# Nanobody mutations against a Desulfovibrionaceae repeat protein

A helical tyrosine stands out in the binding site of this target, a tetratricopeptide repeat-containing protein from Desulfovibrionaceae. The binder is a nanobody (VHH). All structures and outcomes here come from computation, not measurement.

Target sequence: MPELKAIADYNRRAMRAAGEGRLEQALLNLSMALRLAREIRRVQLESYSKGNMGLVYLMAGKRREAAVCFRLALQRAKTECGSDHPLCYALKNNIRKMSVRQRSAA

Starting nanobody: QVQLVESGGGLVQSGDSLRLSCTASGRDLDPVYMGWYRQAPGKRRELVADINDLGGTRYADSVKGRFTISRDNTKDTVYLQMNSLKPEDTAVYYCNAIIFYDFRRYWGKGTQVTVSS

Predicted structure:
């Protein structure tokens, strides 16, 4: 399914760009991934892409925006994948690692 | 359609090392997560380690510092380097993959690791 490959490619390009310091380009690619995942109604892929968007915001020092992304992604991932899924674990862990002012306990 | 083939298990002595490998095969794979679970007799299957397609790793507390997970995305293969093995590590080790297109878990048949004193 070419949309699935495109979403995967957008996520990979985004995280490569973020690692190279090009955070605006990373967010653009993730916005494309999110839009496409919504068009094909793949909630798991929305959650995955939103979690990556949270990581990019965290790299940019935008902790509030990152926390929103992680919490939204976690809520949907729990419903669609189950709480024991590695995506849920990764999102919970990212929420705990944030040193905003206090832990952003859900 | 998706098949996972483990290798590298065996019988070793306490303190030895083993390296497990697992290759995912099938059409249009895109593993998001690959990893290892284990199940000892009479116990529940537990996570040992997993790794996502971006290199992020997770380890069980009981194996941290002794086990290392890695993957080769060009071969859809995950590896588990197990150092300083203990009898408590004795279990069937199952490869696990989660495929991008459906986000479902797929399991290998498992490989036995036995660590004697």
């Amino acid at each position: 399914m070419p949309e699935l490959k495109a979403i995967a490619d957008y996520n990979r390009r985004a995280m490569r760009a973020a690692g190279e310091g090009r955070l605006e380009q990373a967010l653009l690619n993730l916005s494309m991934a999110l839009r496409l995942a919504r068009e094909i109604r793949r909630v798991q892929l929305e959650s995955y892409s939103k979690g990556n968007m949270g990581l990019v915001y965290l790299m940019a020092g935008k902790r509030r925006e990152a926390a929103v992304c992680f919490r939204l992604a976690l809520q949907r991932a729990k419903t669609e994948c189950g709480s024991d899924h590695p995506l849920c674990y990764a999102l919970k862990n990212n929420i705990r690692k944030m040193s905003v002012r206090q832990r952003s306990a859900a | 359609q998706v098949q996972l083939v483990e290798s590298g298990g065996g019988l070793v002595q306490s303190g030895d090392s083993l390296r497990l490998s697992c290759t995912a095969s099938g059409r249009d794979l895109d593993p998001v997560y690959m990893g290892w679970y284990r199940q000892a007799p009479g116990k529940r299957r537990e996570l040992v380690a997993d790794i996502n397609d971006l290199g992020g790793t997770r380890y069980a507390d009981s194996v941290k510092g002794r086990f290392t997970i890695s993957r080769d995305n060009t071969k859809d293969t995950v590896y588990l380097q197990m150092n300083s093995l203990k009898p408590e590590d004795t279990a069937v080790y199952y490869c696990n993959a989660i495929i991008f297109y459906d986000f479902r878990r797929y399991w290998g048949k498992g490989t036995q690791v036995t660590v004697s004193s």

Numbering is sequential along each chain, with no antibody scheme. The tyrosine is target Y48, which nanobody V32, D53, F100 and F103 touch at the start. All mutations are in the nanobody, and each variant is compared with the baseline, the best design so far.

## 1. D30G, I98L, R105Q

The predicted verdict on D30G, I98L and R105Q is detrimental. In the baseline, D30 of CDR1 forms a salt bridge with target R12. In CDR3, I98 rests on target H85 and P86, and R105 grazes the same loop. The variant has no reliable pose. Losing the salt bridge may contribute, but no mutation is isolated.

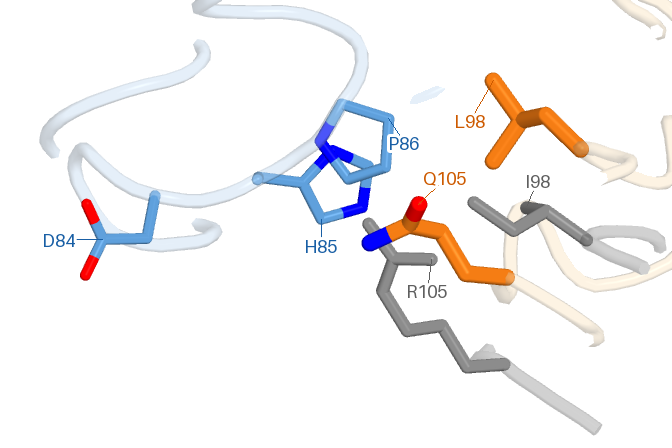
R105Q and I98L by target D84, H85 and P86, with old side chains gray, new ones orange and target residues blue. Only one of the repeated predictions is pictured each time, with dashes for its possible hydrogen bonds; the text follows the consensus of the predictions, so the two can differ.

## 2. D30Q, I98M, Y101S

With D30Q, I98M and Y101S, the nanobody is expected to bind more loosely. Glutamine lacks the charge that pairs with target R12, methionine is more flexible than isoleucine, and serine removes the CDR3 ring lying on target L4. No convincing complex emerges to separate these effects.

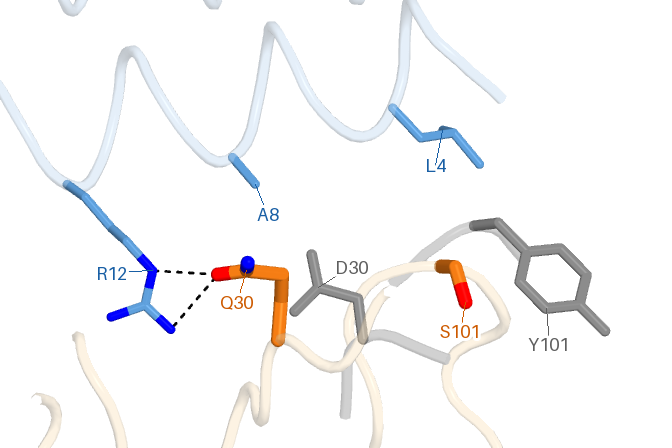
D30Q and Y101S with target L4, A8 and R12.

## 3. Y33F, D50L, Y101M

Together, Y33F, D50L and Y101M compromise predicted affinity. Y33 in CDR1 lies against target P86 and L87, while D50 in CDR2 only brushes P86. All three replacements are less polar, but the pose becomes uncertain, so greasier side chains are evidently not enough.

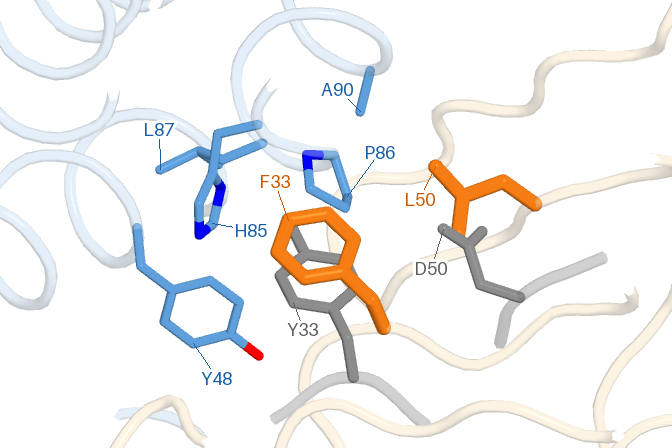
Y33F and D50L near target Y48, H85, P86, L87 and A90.

## 4. F103V

The F103V change hurts modelled binding. The CDR3 ring of F103 nestles among target Q44, L45, Y48 and H85, linking a helix to the neighboring loop. Valine is probably too short to span them, and the model no longer places the nanobody with confidence.

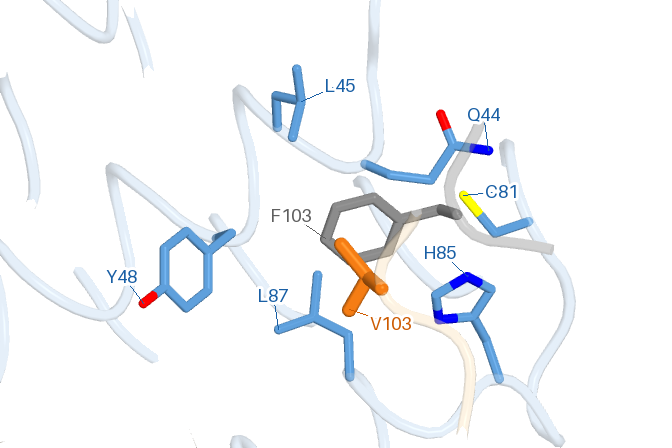
F103V among target Q44, L45, Y48, C81, H85 and L87.

## 5. F103Y, R105F

Under F103Y and R105F, predicted affinity goes down. Tyrosine adds a hydroxyl to the enclosed ring, and phenylalanine removes a positive charge near target D84. Either could be costly, and the docking is too uncertain to say which.

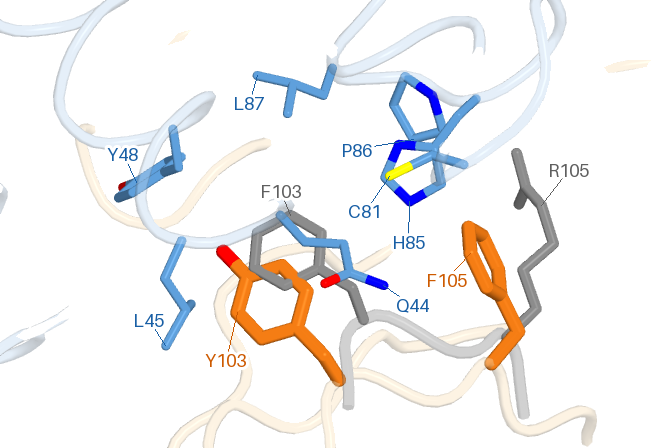
F103Y and R105F, overlaid on the baseline pose, near target Y48, H85 and P86.

## 6. V32K

If V32K were made, binding would be expected to suffer. V32 in CDR1 makes a compact nonpolar contact with target Y48. A long, charged lysine probably fits that spot poorly, and the variant finds no dependable binding mode.

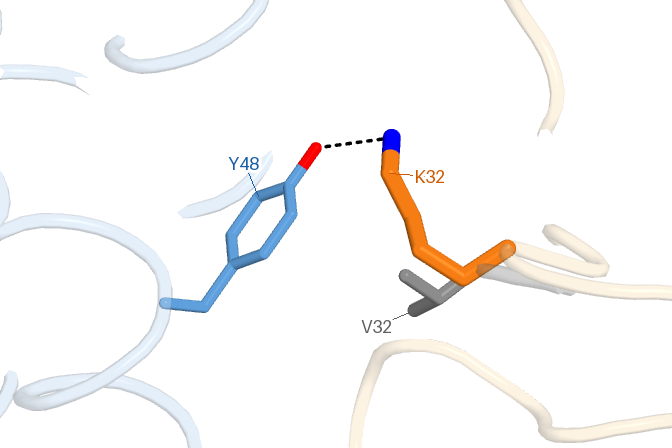
V32K beside target Y48.

## 7. F100W

The computed verdict on F100W is inconsequential. Tryptophan covers the same target residues from CDR3 as phenylalanine: I7, A8, L45 and Y48. Nanobody Y33 also reaches target Y48, while D53 gains a salt bridge to target R12 and L54 leans on it. The larger ring seems to fit, but the new contacts bring no clear gain, and the baseline stays.

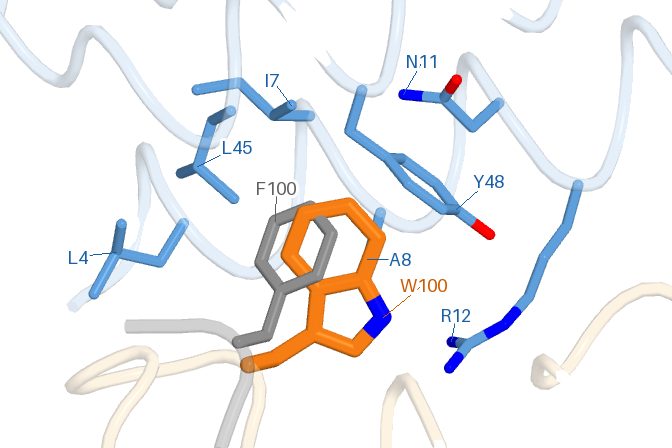
F100W against target I7, A8, L45 and Y48.

## 8. Y33N, R58P, R105K

Y33N, R58P and R105K give a nanobody predicted to bind more loosely. Asparagine removes the ring lying on target P86 and L87. Proline replaces the CDR2 arginine that contacts target P86 and Y89, and may distort the backbone. Lysine keeps the charge at 105. With the pose unresolved, the cause stays open.

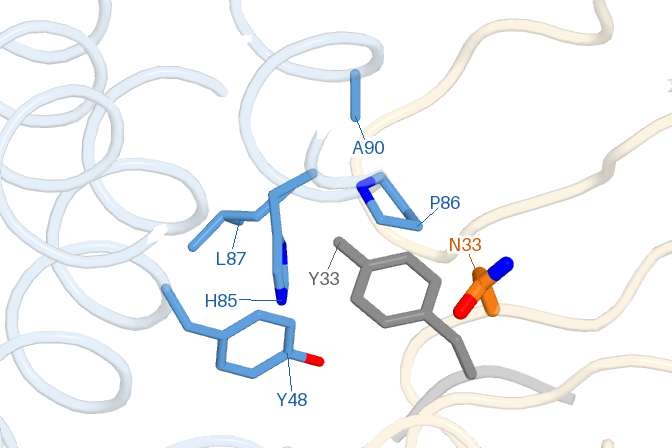
Y33N near target Y48, H85, P86 and L87.

## 9. D50S, F103V

The D50S and F103V pair compromises computed affinity, leaving no trustworthy pose. F103V does the same alone, so the missing ring could account for it. Trimming D50, at the fringe of target P86, offers no rescue.

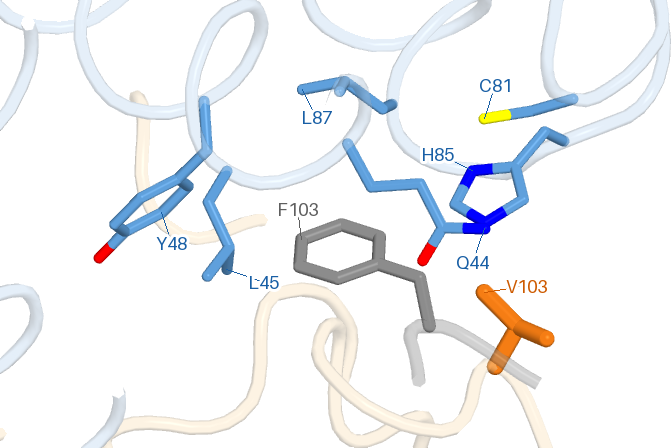
F103V with target Q44, L45, Y48 and H85.

## 10. V32E, L54V, R105K

The V32E, L54V and R105K changes hurt predicted binding. Glutamate puts a charge where valine meets target Y48, and L54V shortens the CDR2 side chain touching target M15. No clear pose results. This fits V32K in suggesting that position 32 dislikes charge, though the other mutations may contribute.

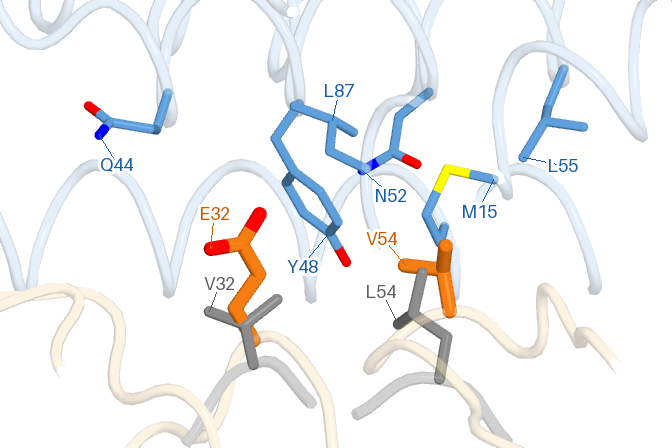
L54V and V32E near target M15, Y48 and N52.

## 11. Y101R, D102G

Under Y101R and D102G, modelled affinity falls and the placement becomes doubtful. Y101 lies on target L4 and hydrogen-bonds through its backbone to target R42, so arginine could introduce charge repulsion. D102 has no lasting target contact, but glycine there may loosen CDR3.

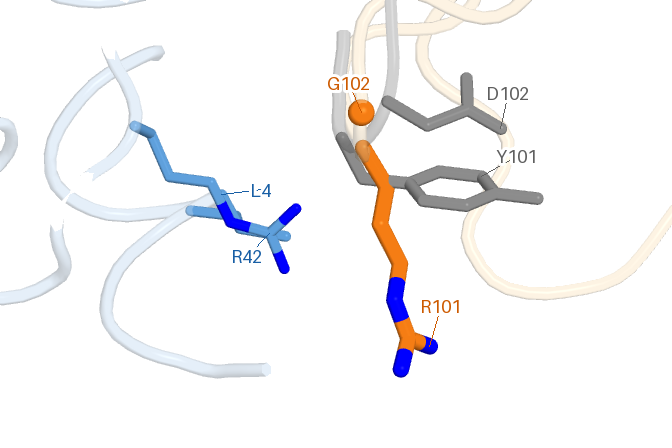
Y101R and D102G, overlaid on the baseline pose, by target L4 and R42.

## 12. I98K

I98K would be expected to weaken binding. Isoleucine gives target H85 and P86 a nonpolar surface to rest on, whereas lysine likely brings a charge into a sheltered spot. The model cannot settle on a complex.

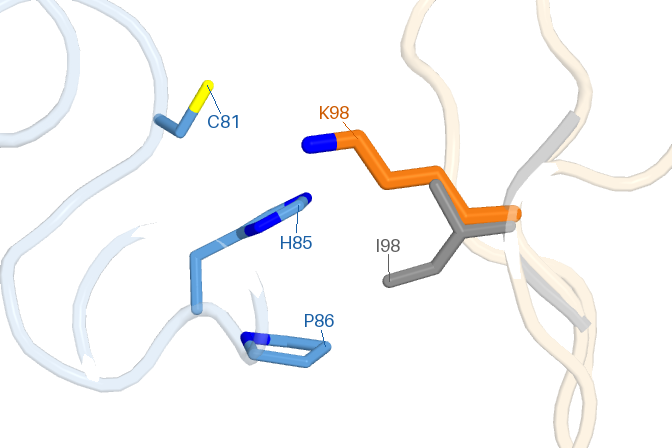
I98K, overlaid on the baseline pose, by target C81, H85 and P86.

## 13. F100Y

The predicted verdict on F100Y is beneficial. Tyrosine keeps target A8 and L45 but lets go of I7 and Y48. Nanobody Y33 gains target Y48, and D53 and L54 engage target R12. F100W produces those same gains without improving, so the contacts do not explain the result. F100Y joins the baseline.

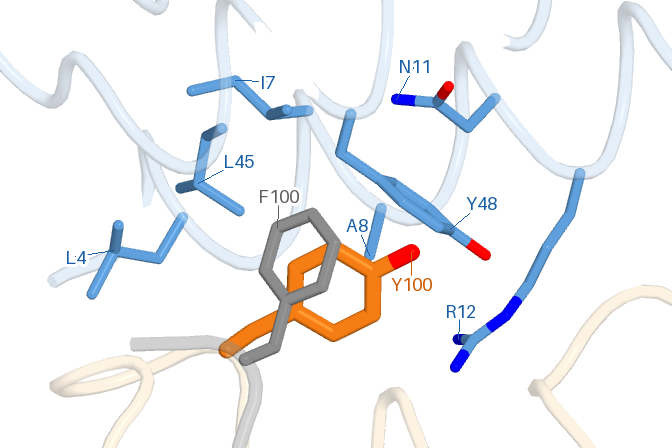
F100Y with target I7, A8, R12, L45 and Y48.

## 14. D53Y, Y101D, F103Y

With D53Y, Y101D and F103Y, the nanobody is predicted to bind far more loosely, and has no credible pose. D53 in CDR2 now bridges to target R12 and hydrogen-bonds to target Y48, and tyrosine cannot supply its charge. Aspartate at 101 also removes the ring on target L4. F103Y again features in a loss, but is never tested alone.

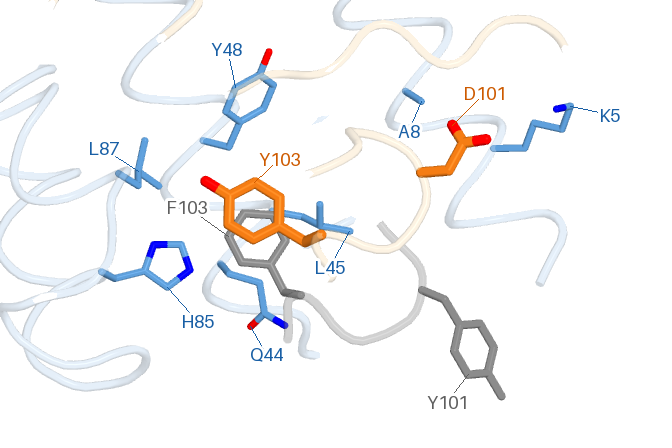
F103Y and Y101D near target K5, Q44, L45 and Y48.

## 15. D53E, L54Q, I98V

Together, D53E, L54Q and I98V boost predicted affinity. Glutamate keeps the salt bridge to target R12 and the hydrogen bond to target Y48. Q54 retains target M15 but gives up packing on R12 and Y48, while V98 still meets target H85 and P86.

Nanobody F103 trades target C81 for Y48 and L87 and gains a backbone hydrogen bond to H85, which nanobody Y33 stops touching. Better seating of CDR3 may explain the gain, though no single mutation can be credited. All three carry forward.

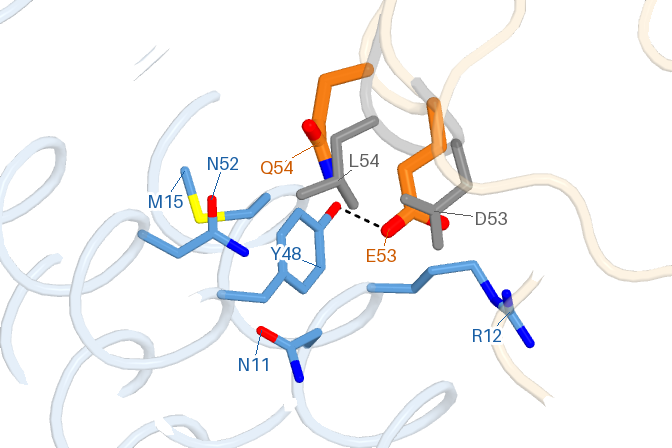
L54Q and D53E near target R12, M15 and Y48.

## 16. G56N, N96I, Y101F

The G56N, N96I and Y101F changes help modelled binding. Position 56 in CDR2 stays clear of the target, and position 96 in CDR3 still only skims target P86. F101 preserves the packing on target L4 and the backbone bond to R42, so the hydroxyl appears dispensable. Framework Y37 gains a hydrogen bond to the backbone of target D84, but the contacts do not show which mutation matters. All three enter the baseline.

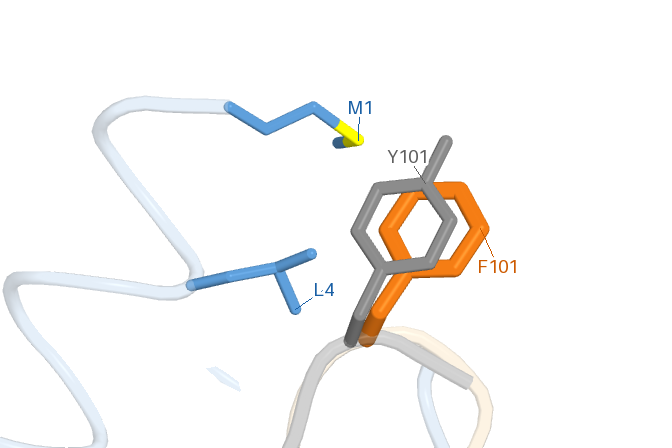
Y101F beside target M1 and L4.

## 17. R58W, R105I

Under R58W and R105I, predicted affinity goes up. R58, by now resting on target A90, gives way to a broad ring against target Y89 and N93. R105 has acquired a salt bridge and hydrogen bond with target D84, which isoleucine surrenders while staying on target H85 and P86.

Nanobody Q54 gains a hydrogen bond to target Y48, although nanobody K64 approaches the like-charged target R96. The new packing and hydrogen bond may outweigh these costs. Both mutations are kept.

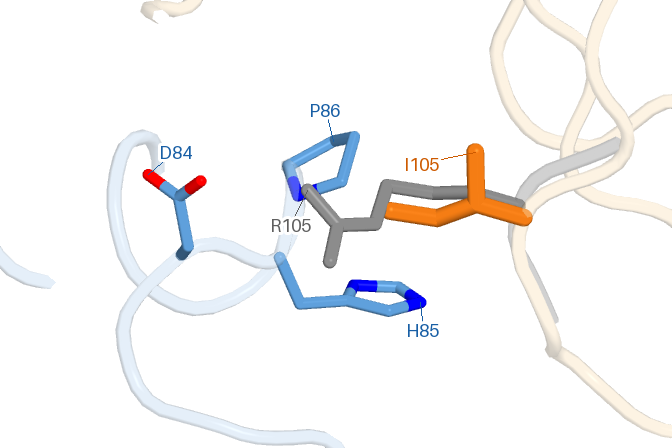
R105I by target D84, H85 and P86.

## 18. P31G, V98I, I105L

If P31G, V98I and I105L were made, binding would be expected to suffer badly. P31 only grazes target R12, but glycine may make CDR1 floppier. The other two mutations reshape neighboring side chains on target H85 and P86, with V98I restoring the starting residue. No firm pose remains to distinguish flexibility from poor fit, and none is kept.

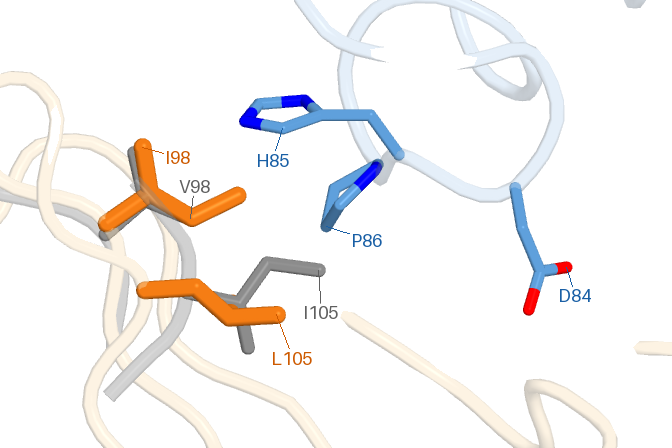
I105L and V98I, overlaid on the baseline pose, by target D84, H85 and P86.

## The resulting design

Variant 17 is the best overall, with a confidently modelled interface and far better predicted binding than the start. It carries D53E, L54Q, G56N, R58W, N96I, I98V, F100Y, Y101F and R105I.

Final nanobody: QVQLVESGGGLVQSGDSLRLSCTASGRDLDPVYMGWYRQAPGKRRELVADINEQGNTWYADSVKGRFTISRDNTKDTVYLQMNSLKPEDTAVYYCIAVIYFDFRIYWGKGTQVTVSS

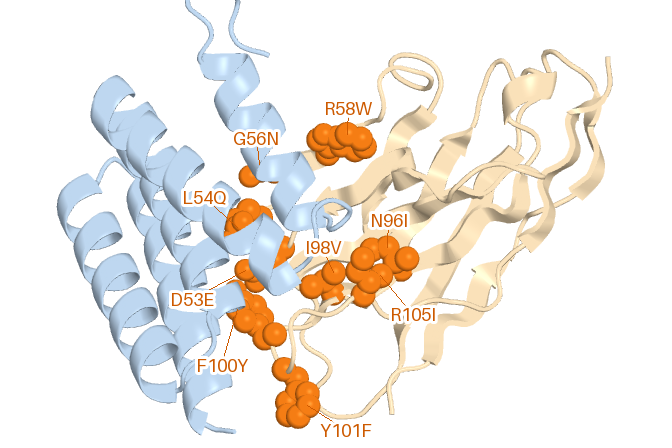
The final complex, with the target pale blue, the nanobody pale orange and side chains that differ from the start as orange spheres.

## What this target wants

Around target Y48, the predictions favor aromatic and nonpolar packing: nanobody V32 and Y33, phenylalanine at 103, and tyrosine at 100, which also covers target A8 and L45. Beside these, acidic side chains at nanobody 30 and 53 pair with target R12, while E53 and Q54 hydrogen-bond to target Y48.

On target H85 and P86, the favored design places branched nonpolar residues, V98 and I105. At the edges, nanobody F101 holds target R42 through its backbone, W58 and L47 cover target Y89, Y37 bonds to the backbone of target D84, and D61 pairs with target R96.

The clearest things to avoid, each predicted to hurt on its own, are lysine at nanobody 32 or 98 and valine at 103. Removing the acids at 30 or 53, or the rings at 33 or 101, also looks risky, though that evidence comes only from combined mutations.